Picture a patch of protein surface crowded with charge. Lysines, arginines and histidines sit beside a few glutamates, a small greasy spot lies among them, and a loop rich in proline, glycine and glutamine runs along one edge. A small protein that wants to settle here has to decide where to answer charge with charge, where to offer something apolar, and where to stay out of the way. That is the problem posed by our target, the ASCH domain-containing protein from the Fusarium incarnatum-equiseti species complex, a group of fungi. Keep one caution in mind: the structures are models, and whether each change helps or hurts binding is a computed prediction that no experiment has checked.

The target's sequence: MSQNSDSGAESVKTDILLAIRHEHLAKIISREKNHEYRKYRLNDGVCRLWLYETAHDGGSSSITHIAVIPPNTRHEPGEVPNEPHGIGNEDFNAGVKESKFGYPILELYELESPVTLNELKARWGFNGPPQGRQYVKTELWEDRWGEQGDRSEKVKKVF
The 85-residue minibinder we begin with: MTLAEFLADPEYQEAFEDFLFPGDPERNPFAPEELLEVFSSFFARAGASARESDEKAQRLLAVYEANKGKPDRELVRLLRAEAAR

Predicted structure:
């Protein structure tokens, strides 16, 4: 699945939908985890990760949060700053993680209305849980994030 | 295109691995029932009917569950082989 090969529906190339387990999302919310680590490089300009919490260990099977990342920072091992401390940062820098890229989490927003798997299927054209890195469809982006003036009704800033 | 053809394309060869093994700390973020739907979605994108997608996804899930303790590259190889059937 290539970021450049999305077709058909209009997508916002700044926003990527990613799956995450409840445990790791909880650590982002608490700020114990301050980077997201992945094997793949997100295209420059991607600045928001829409976090789909999987059903693993009682997760919600829903998009619940949006994490803001720098549009051009793609840390490789050794590049994550020593401070602030964060879960996985030292291991990433030491090259012991499978992940090749780290994405600093600058801000986190909670959706006022989570997008359940049922809604993804019923309204947003999904056949199942999100697979890999998918660009967010424009209509979903407008519905749950929106332009600056509409955003405060749609999301709550966690940090 | 079939999932096997998709996975054989060098440009997309890593996409399947990225999907199942996006990075640390866990290999696969999904619960088993979610994996079934995820696998089914791959076949649906490749043009399979809903019934065919479910049947193929069930076989793929069985391979995954039987082999999930193996190294990532071996698991991917087995999944690709099953998808090509």
């Amino acid at each position: 699945m290539s970021q450049n090969s999305d077709s058909g529906a209009e997508s916002v190339k700044t926003d990527i939908l990613l799956a995450i387990r409840h445990e790791h999302l909880a650590k982002i919310i608490s700020r114990e985890k301050n980077h997201e680590y992945r094997k793949y490089r997100l295209n420059d300009g991607v600045c928001r990760l829409w976090l789909y919490e999987t059903a693993h260990d009682g997760g919600s099977s829903s998009i619940t949060h949006i994490a803001v990342i720098p549009p051009n920072t793609r840390h490789e091992p050794g590049e994550v700053p020593n401070e602030p401390h964060g879960i996985g940062n030292e291991d990433f820098n030491a090259g012991v993680k499978e992940s090749k890229f780290g994405y600093p989490i600058l801000e986190l927003y909670e959706l006022e209305s989570p997008v359940t798997l049922n809604e993804l299927k019923a309204r947003w054209g999904f056949n199942g849980p999100p697979q890999g890195r998918q660009y967010v469809k424009t209509e979903l982006w407008e519905d749950r994030w929106g332009e600056q003036g509409d955003r405060s009704e749609k999301v709550k800033k966690v940090f | 295109m079939t999932l096997a053809e998709f996975l054989a394309d060098p440009e997309y060869q890593e996409a399947f691995e990225d999907f199942l093994f996006p990075g640390d700390p866990e290999r696969n973020p999904f619960a088993p029932e979610e994996l079934l739907e995820v696998f089914s979605s791959f076949f649906a994108r490749a043009g399979a009917s809903a019934r065919e997608s479910d049947e193929k996804a069930q076989r793929l899930l069985a391979v995954y569950e039987a082999n999930k303790g193996k190294p990532d590259r071996e698991l991917v190889r087995l999944l690709r082989a099953e998808a090509a059937r």

In the starting model, the binder's second helix, the long loop after it and its third helix face the target. The loop's Glu26 pairs with the target's Arg21, Pro29 and Phe30 cover the target's Ala19, and Glu37 on helix 3 reaches the target's Lys121. Each design below is compared with the best design so far.

Q: I'm worried that K56L, on the binder's helix 4, might wreck binding. Should I be?

A: No, it is predicted to enhance it, so K56L is carried forward. Neither Lys56 nor Leu56 holds a lasting contact with the target, so any benefit must be indirect. Elsewhere the model is mixed: the binder's Arg45 gains a hydrogen bond to the backbone of the target's Gln131, while Glu26 loses its salt bridge with the target's Arg21. The contacts don't settle why this design ranks better.

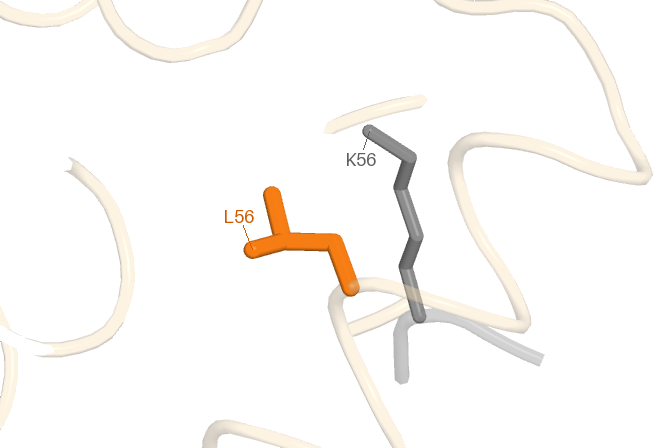
Close-up of K56L, with the old side chain in gray and the new one in orange; no target residue (these would be blue) is close enough to be drawn. Only one of the repeated predictions is pictured each time, with dashes for its possible hydrogen bonds; a bond that most other predictions lack is treated as absent in the text.

Q: Rank N28K, in the binder's long loop, against the best design so far: which is predicted to bind the target more strongly?

A: The best design so far does; the mutation is predicted to weaken binding and is dropped. Asn28 gives a backbone hydrogen bond to the target's Arg21. Lys28 loses it and only brushes past Arg21 and His56 of the target. A likely reason is charge: lysine brings a positive group towards an arginine that is already positive.

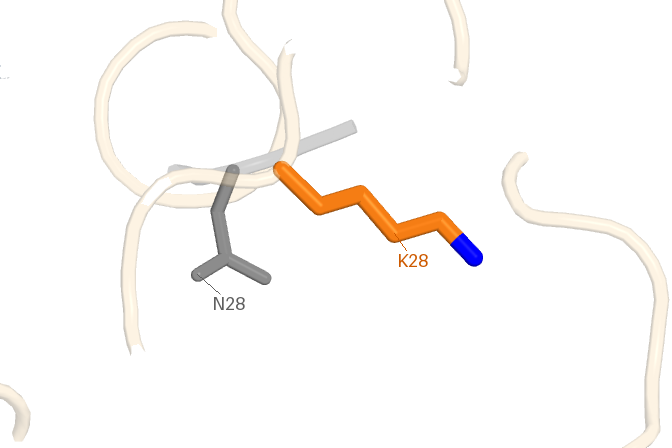
Close-up of N28K; no target residue is close enough to be drawn.

Q: Predict the direction in which F19M + P25D + V76L shifts affinity for the target. The three mutations sit on helix 2, in the long loop and on helix 5.

A: Upward; affinity is predicted to rise, and all three mutations are carried forward. Pro25 only rests against the target's His24. Asp25 keeps that contact, adds a hydrogen bond to His24 and forms a salt bridge with the target's Lys97. Met19 touches the target's Gln131 just as Phe19 did, and position 76 has no lasting target contact before or after. The new negative charge beside a lysine is the most visible gain, but the three mutations arrive together, so none can claim the credit.

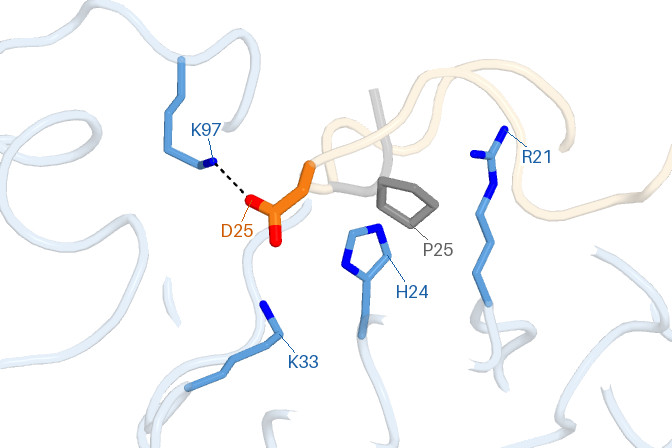
Close-up of P25D, with the target's Arg21, His24, Lys33 and Lys97.

Q: If the binder carried A31Q + E34H, at the end of the loop and the start of helix 3, would its binding to the target get stronger?

A: No, it is predicted to weaken, and by a large margin, so the pair is dropped. Ala31 nestles against the target's Ala55 and His56, while Glu34 touches Thr54 and Ala55 and hydrogen-bonds to the backbone of Ala55. The model cannot place either new side chain reliably, so there are no new contacts to reason from. What we can say is that glutamine is bulkier than alanine and that histidine gives up glutamate's negative charge; which matters more is unresolved.

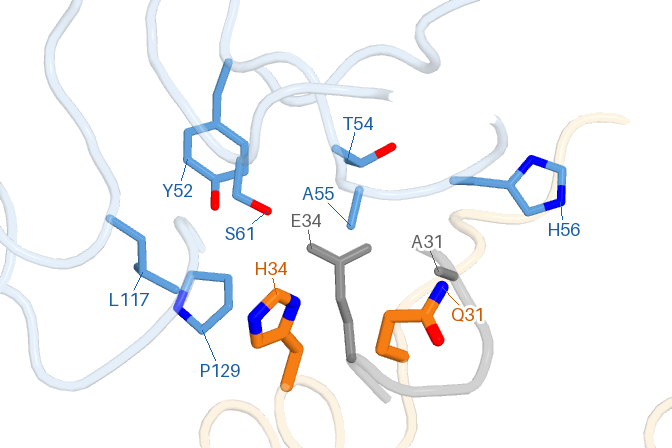
Close-up of E34H and A31Q, with the target's Tyr52, Thr54, Ala55, His56, Ser61, Leu117 and Pro129.

Q: Both mutations in D25N + P29H fall in the loop. Might they wreck binding?

A: Yes, binding is predicted to worsen greatly, and the design is set aside. Asn25 still touches the target's His24 and hydrogen-bonds to Lys97, but the salt bridge to Lys97 is gone. His29 actually gains on paper: it keeps Pro29's contacts with Ala19 and Ile20 and its backbone hydrogen bond to Thr54, then adds a hydrogen bond to the backbone of Arg21. So a longer list of contacts does not guarantee a better rank. Losing the negative charge opposite Lys97 probably contributes, though the pair is not separated.

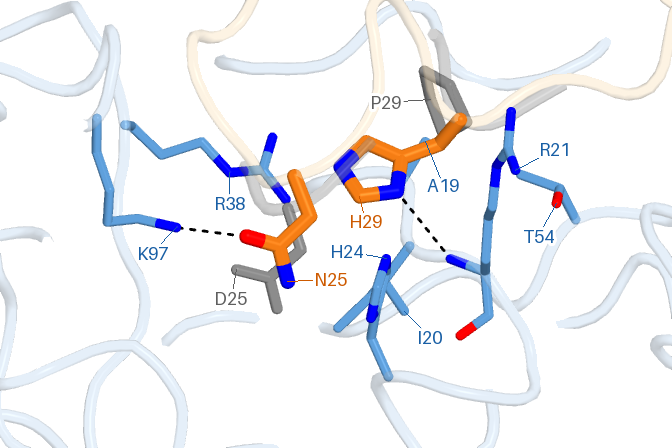
Close-up of P29H and D25N, with the target's Ala19, Ile20, Arg21, His24, Arg38, Thr54 and Lys97.

Q: Now A31Y + S41N, one in the loop and one on helix 3. Which is predicted to bind more strongly, this design or the best so far?

A: The best design so far, by a wide margin, and it stays in place. Tyr31 keeps Ala31's contacts with the target's Ala55 and His56 and adds a hydrogen bond to the backbone of Asp57. Asn41 still touches the target's Asn127 but loses Ser41's hydrogen bond to Gln131. Nearby, the binder's Asp25 no longer touches His24. Perhaps a large ring at 31 crowds a spot that suits a small residue, but S41N could share the blame.

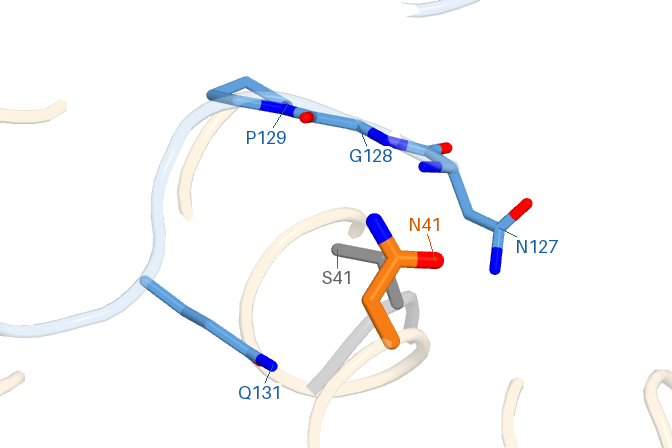
Close-up of S41N, with the target's Asn127, Gly128, Pro129 and Gln131.

Q: In which direction is D18I + R80F, on helices 2 and 5, predicted to shift affinity?

A: Upward; affinity is expected to rise, and both mutations are carried forward. Asp18 touches the target's Tyr40 and makes a salt bridge with Arg133. Ile18 gives up that bridge, yet it lies against Lys39, Tyr40 and Arg133 together. One plausible reading is that an apolar side chain is well matched to tyrosine's ring and the carbon-rich stems of lysine and arginine. Position 80 has no lasting target contact before or after, and its share of the gain is unknown.

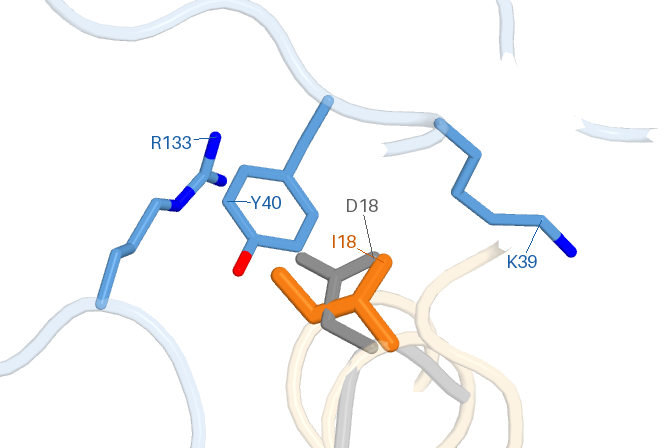
Close-up of D18I, with the target's Lys39, Tyr40 and Arg133.

Q: If the binder carried E26N + N28K + V38A, two loop mutations and one on helix 3, would its binding get stronger?

A: No, it is predicted to weaken, so the best design so far is unchanged. Glu26 touches the target's Arg21 and His24, with a salt bridge to Arg21. Asn26 trades that bridge for hydrogen bonds to the backbone of Arg21 and to Glu36. Lys28 loses Asn28's backbone hydrogen bond to Arg21, and Ala38 keeps Val38's contact with Pro129 but not the one with Gln131. Around Arg21 the binder becomes less negative at one position and more positive at another, which probably hurts, though the three effects are mixed.

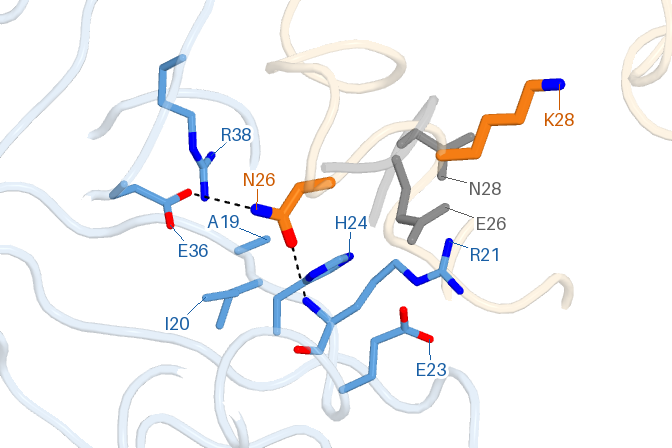
Close-up of E26N and N28K, with the target's Ala19, Ile20, Arg21, Glu23, His24, Glu36 and Arg38.

Q: Take N28K + V38A, with Glu26 left in place. Should I be worried about this pair?

A: Yes, binding is predicted to worsen greatly, and the pair is dropped. Lys28 again only grazes the target's Arg21 and His56. Ala38 keeps the backbone hydrogen bond to Gln131 but loses Val38's side-chain contacts with both Pro129 and Gln131. Like charge at 28 and a smaller apolar surface at 38 both fit the result, and the design cannot divide the loss between them.

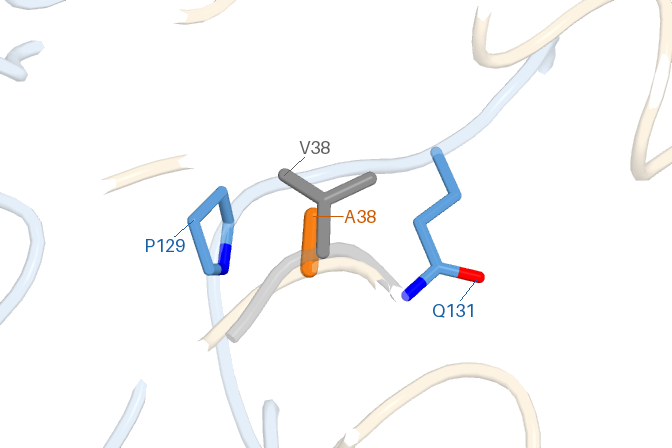
Close-up of V38A, with the target's Pro129 and Gln131.

Q: Rank Y12T + N28K, on helix 2 and in the loop, against the best design so far. Which comes out ahead?

A: The best design so far is predicted to bind more strongly, and it stands. Position 12 has no lasting target contact with either residue. This time Lys28 keeps the backbone hydrogen bond to the target's Arg21, so losing that bond cannot be the whole story of lysine here. Positive charge near Arg21 remains a reasonable suspect, with Y12T a possible contributor.

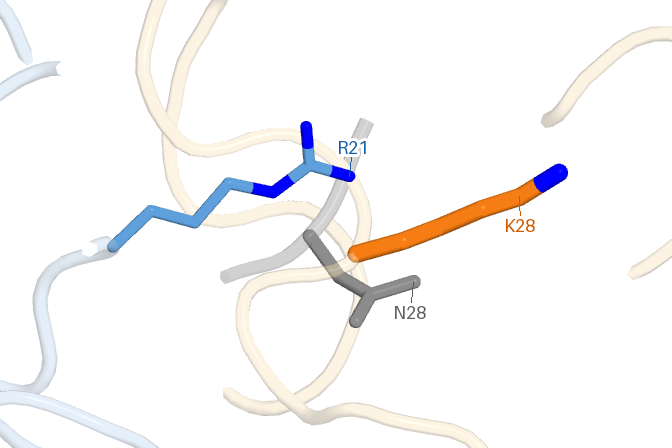
Close-up of N28K, with the target's Arg21.

Q: Predict the direction in which M1N, at the very start of the chain, shifts affinity for the target.

A: Downward; affinity is predicted to drop, and Met1 stays. Neither residue keeps a lasting contact with the target. In the new model the binder's Ile18 loses touch with Arg133 and Pro29 with Ile20, but nothing shows how the first residue would cause that. The contacts leave this one unexplained.

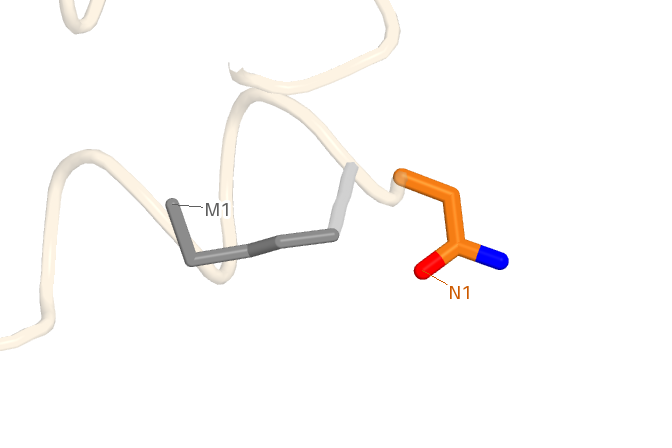
Close-up of M1N, with the old binder laid onto the new pose; no target residue is close enough to be drawn.

Q: If the binder carried E26W in its loop, would it hold the target more strongly?

A: No, it is predicted to weaken instead, and Glu26 is kept. Trp26 touches the target's Ile20, Arg21 and His24, so there is no shortage of contact. What disappears is the salt bridge with Arg21 and the hydrogen bond to His24. Tryptophan's large ring probably does not make up for the lost negative charge, even though that charge also sits near the target's Glu23.

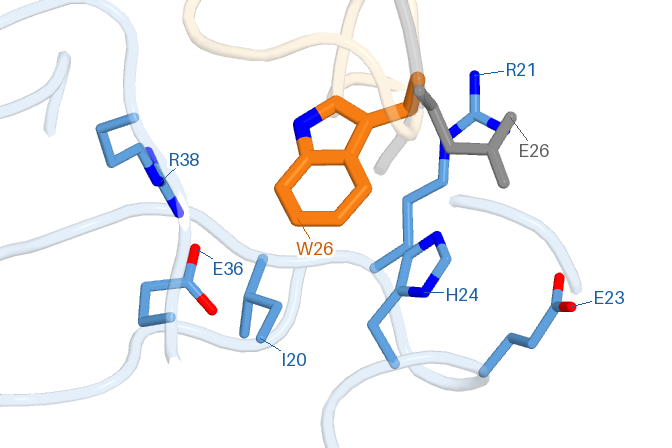
Close-up of E26W, with the target's Ile20, Arg21, Glu23, His24, Glu36 and Arg38.

Q: A15S + N28K + V38A spans helix 2, the loop and helix 3. Might it wreck binding?

A: Yes, a large loss is predicted, and the design is rejected. Position 15 has no lasting target contact either way. Lys28 keeps its backbone hydrogen bond to the target's Arg21, while the binder's Glu26 loses its salt bridge to that same residue. Ala38 still touches Pro129 but no longer Gln131. A lysine competing with Glu26's favorable charge near Arg21 would fit, but three mutations share the result.

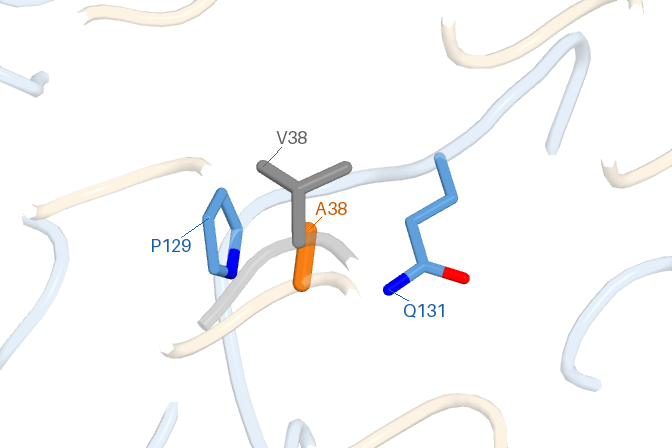
Close-up of V38A, with the target's Pro129 and Gln131.

Q: Which is predicted to bind more strongly, the design with F42N on helix 3 or the best design so far?

A: The best design so far, so Phe42 stays. Phe42 lies against the target's Gln131, whereas Asn42 hydrogen-bonds to it. That swap probably costs more apolar contact than the hydrogen bond repays. The binder's Val38 also loses its backbone hydrogen bond to Gln131.

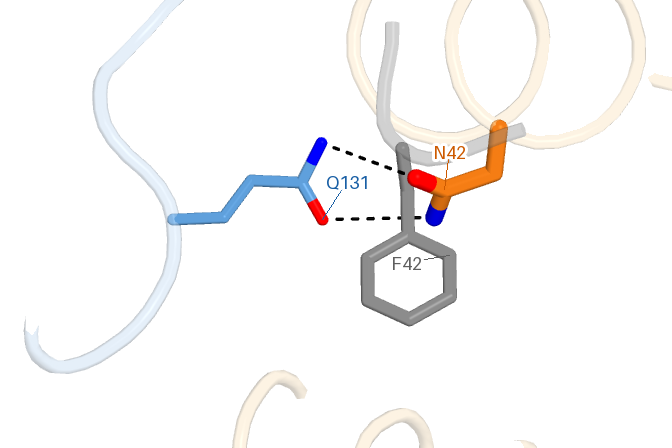
Close-up of F42N, with the target's Gln131.

Q: And V38A + P71S, on helix 3 and in a loop further along: which way does affinity go?

A: Downward, according to the prediction, and neither mutation is kept. Ala38 holds on to Pro129 and the backbone hydrogen bond to Gln131, but loses Val38's side-chain contact with Gln131. Position 71 has no lasting target contact. The binder's Glu34 gains hydrogen bonds to Tyr52 and Ser61, evidently without rescuing the rank. Alanine's smaller apolar surface is a fair guess at the cause, with P71S not ruled out.

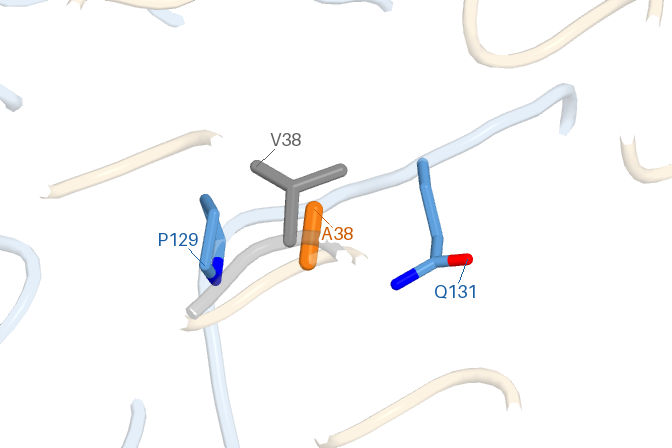
Close-up of V38A, with the target's Pro129 and Gln131.

Q: Would binding get stronger if the binder carried M19L on helix 2?

A: No, it is predicted to weaken, and Met19 remains. Both side chains touch the target's Gln131, so the direct contact does not tell them apart. Around them, Ile18 loses Arg133 and Glu26 loses its salt bridge with Arg21. Leucine is branched where methionine is long and flexible, which may matter, but the contacts do not prove it.

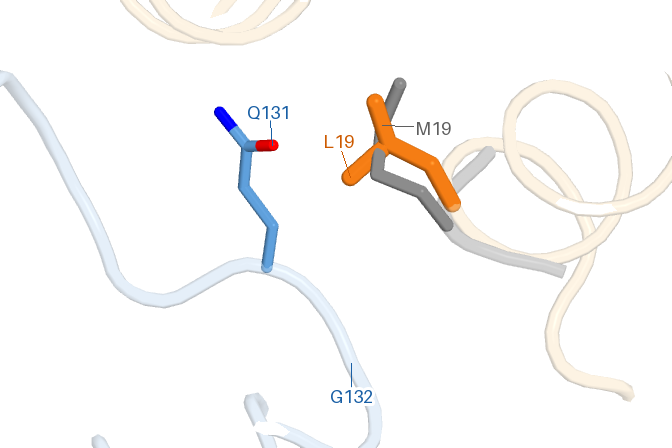
Close-up of M19L, with the target's Gln131 and Gly132.

Q: I'm worried that P22L, at the start of the loop, might wreck binding. Should I be?

A: Yes, binding is predicted to worsen greatly, and Pro22 is retained. Pro22 shares a backbone-to-backbone hydrogen bond with the target's Lys39. With Leu22 the whole pose shifts: the backbone bonds to Arg38 instead, and the side chain meets Tyr40 and Gly132. Proline's ring restricts the backbone, so replacing it may free the loop to leave a favorable position.

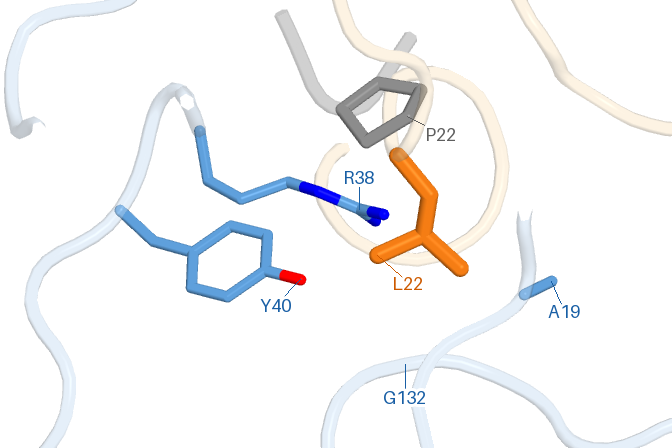
Close-up of P22L, with the target's Ala19, Arg38, Tyr40 and Gly132.

The best design overall is therefore the one carrying K56L, F19M, P25D, V76L, D18I and R80F, and it is predicted to bind far more strongly than the start: MTLAEFLADPEYQEAFEIMLFPGDDERNPFAPEELLEVFSSFFARAGASARESDELAQRLLAVYEANKGKPDRELLRLLFAEAAR

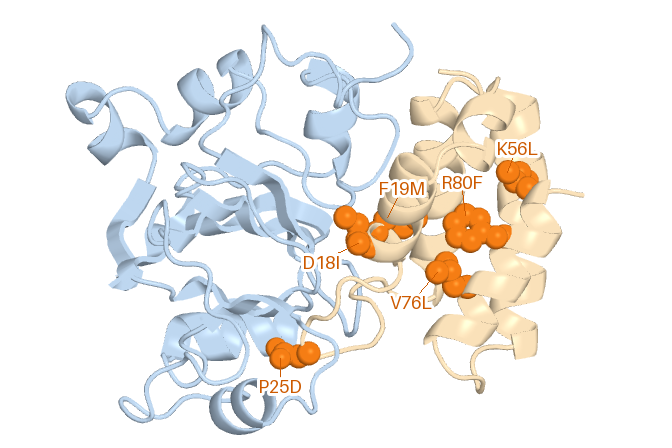
The whole final complex, target in pale blue and binder in pale orange, with the side chains that differ from the start as orange spheres.

So what does this target want from a binder? The predictions favor negative charge in the loop, facing the target's positive residues: Asp25 near Lys97 and His24, and Glu26 near Arg21. The case for Glu26 is good but not perfect, since K56L ranked better even while its model lacked that salt bridge. Position 28 should avoid lysine, which appears in four further losing designs after losing on its own.

On the helices, the predictions favor apolar side chains: isoleucine at 18 against Lys39, Tyr40 and Arg133, methionine at 19 and phenylalanine at 42 by Gln131, and valine at 38 by Pro129 and Gln131. The evidence for 18 and 38 comes only from combined mutations. Pro22 looks worth protecting, because the loop's placement seems to depend on it. Keep Ala31 small and Glu34 acidic as a cautious default, since their replacements were never tested alone. Glu37, which pairs with Lys121, was never varied, so its importance is only suggested by the model.

Finally, be wary of counting contacts. Tryptophan at 26 touches plenty, and histidine at 29 adds contacts in a losing pair. The predictions favor side chains whose charge and size suit their neighbors, and they also respond to positions such as 1 and 56 that never hold the target, for reasons these models do not reveal.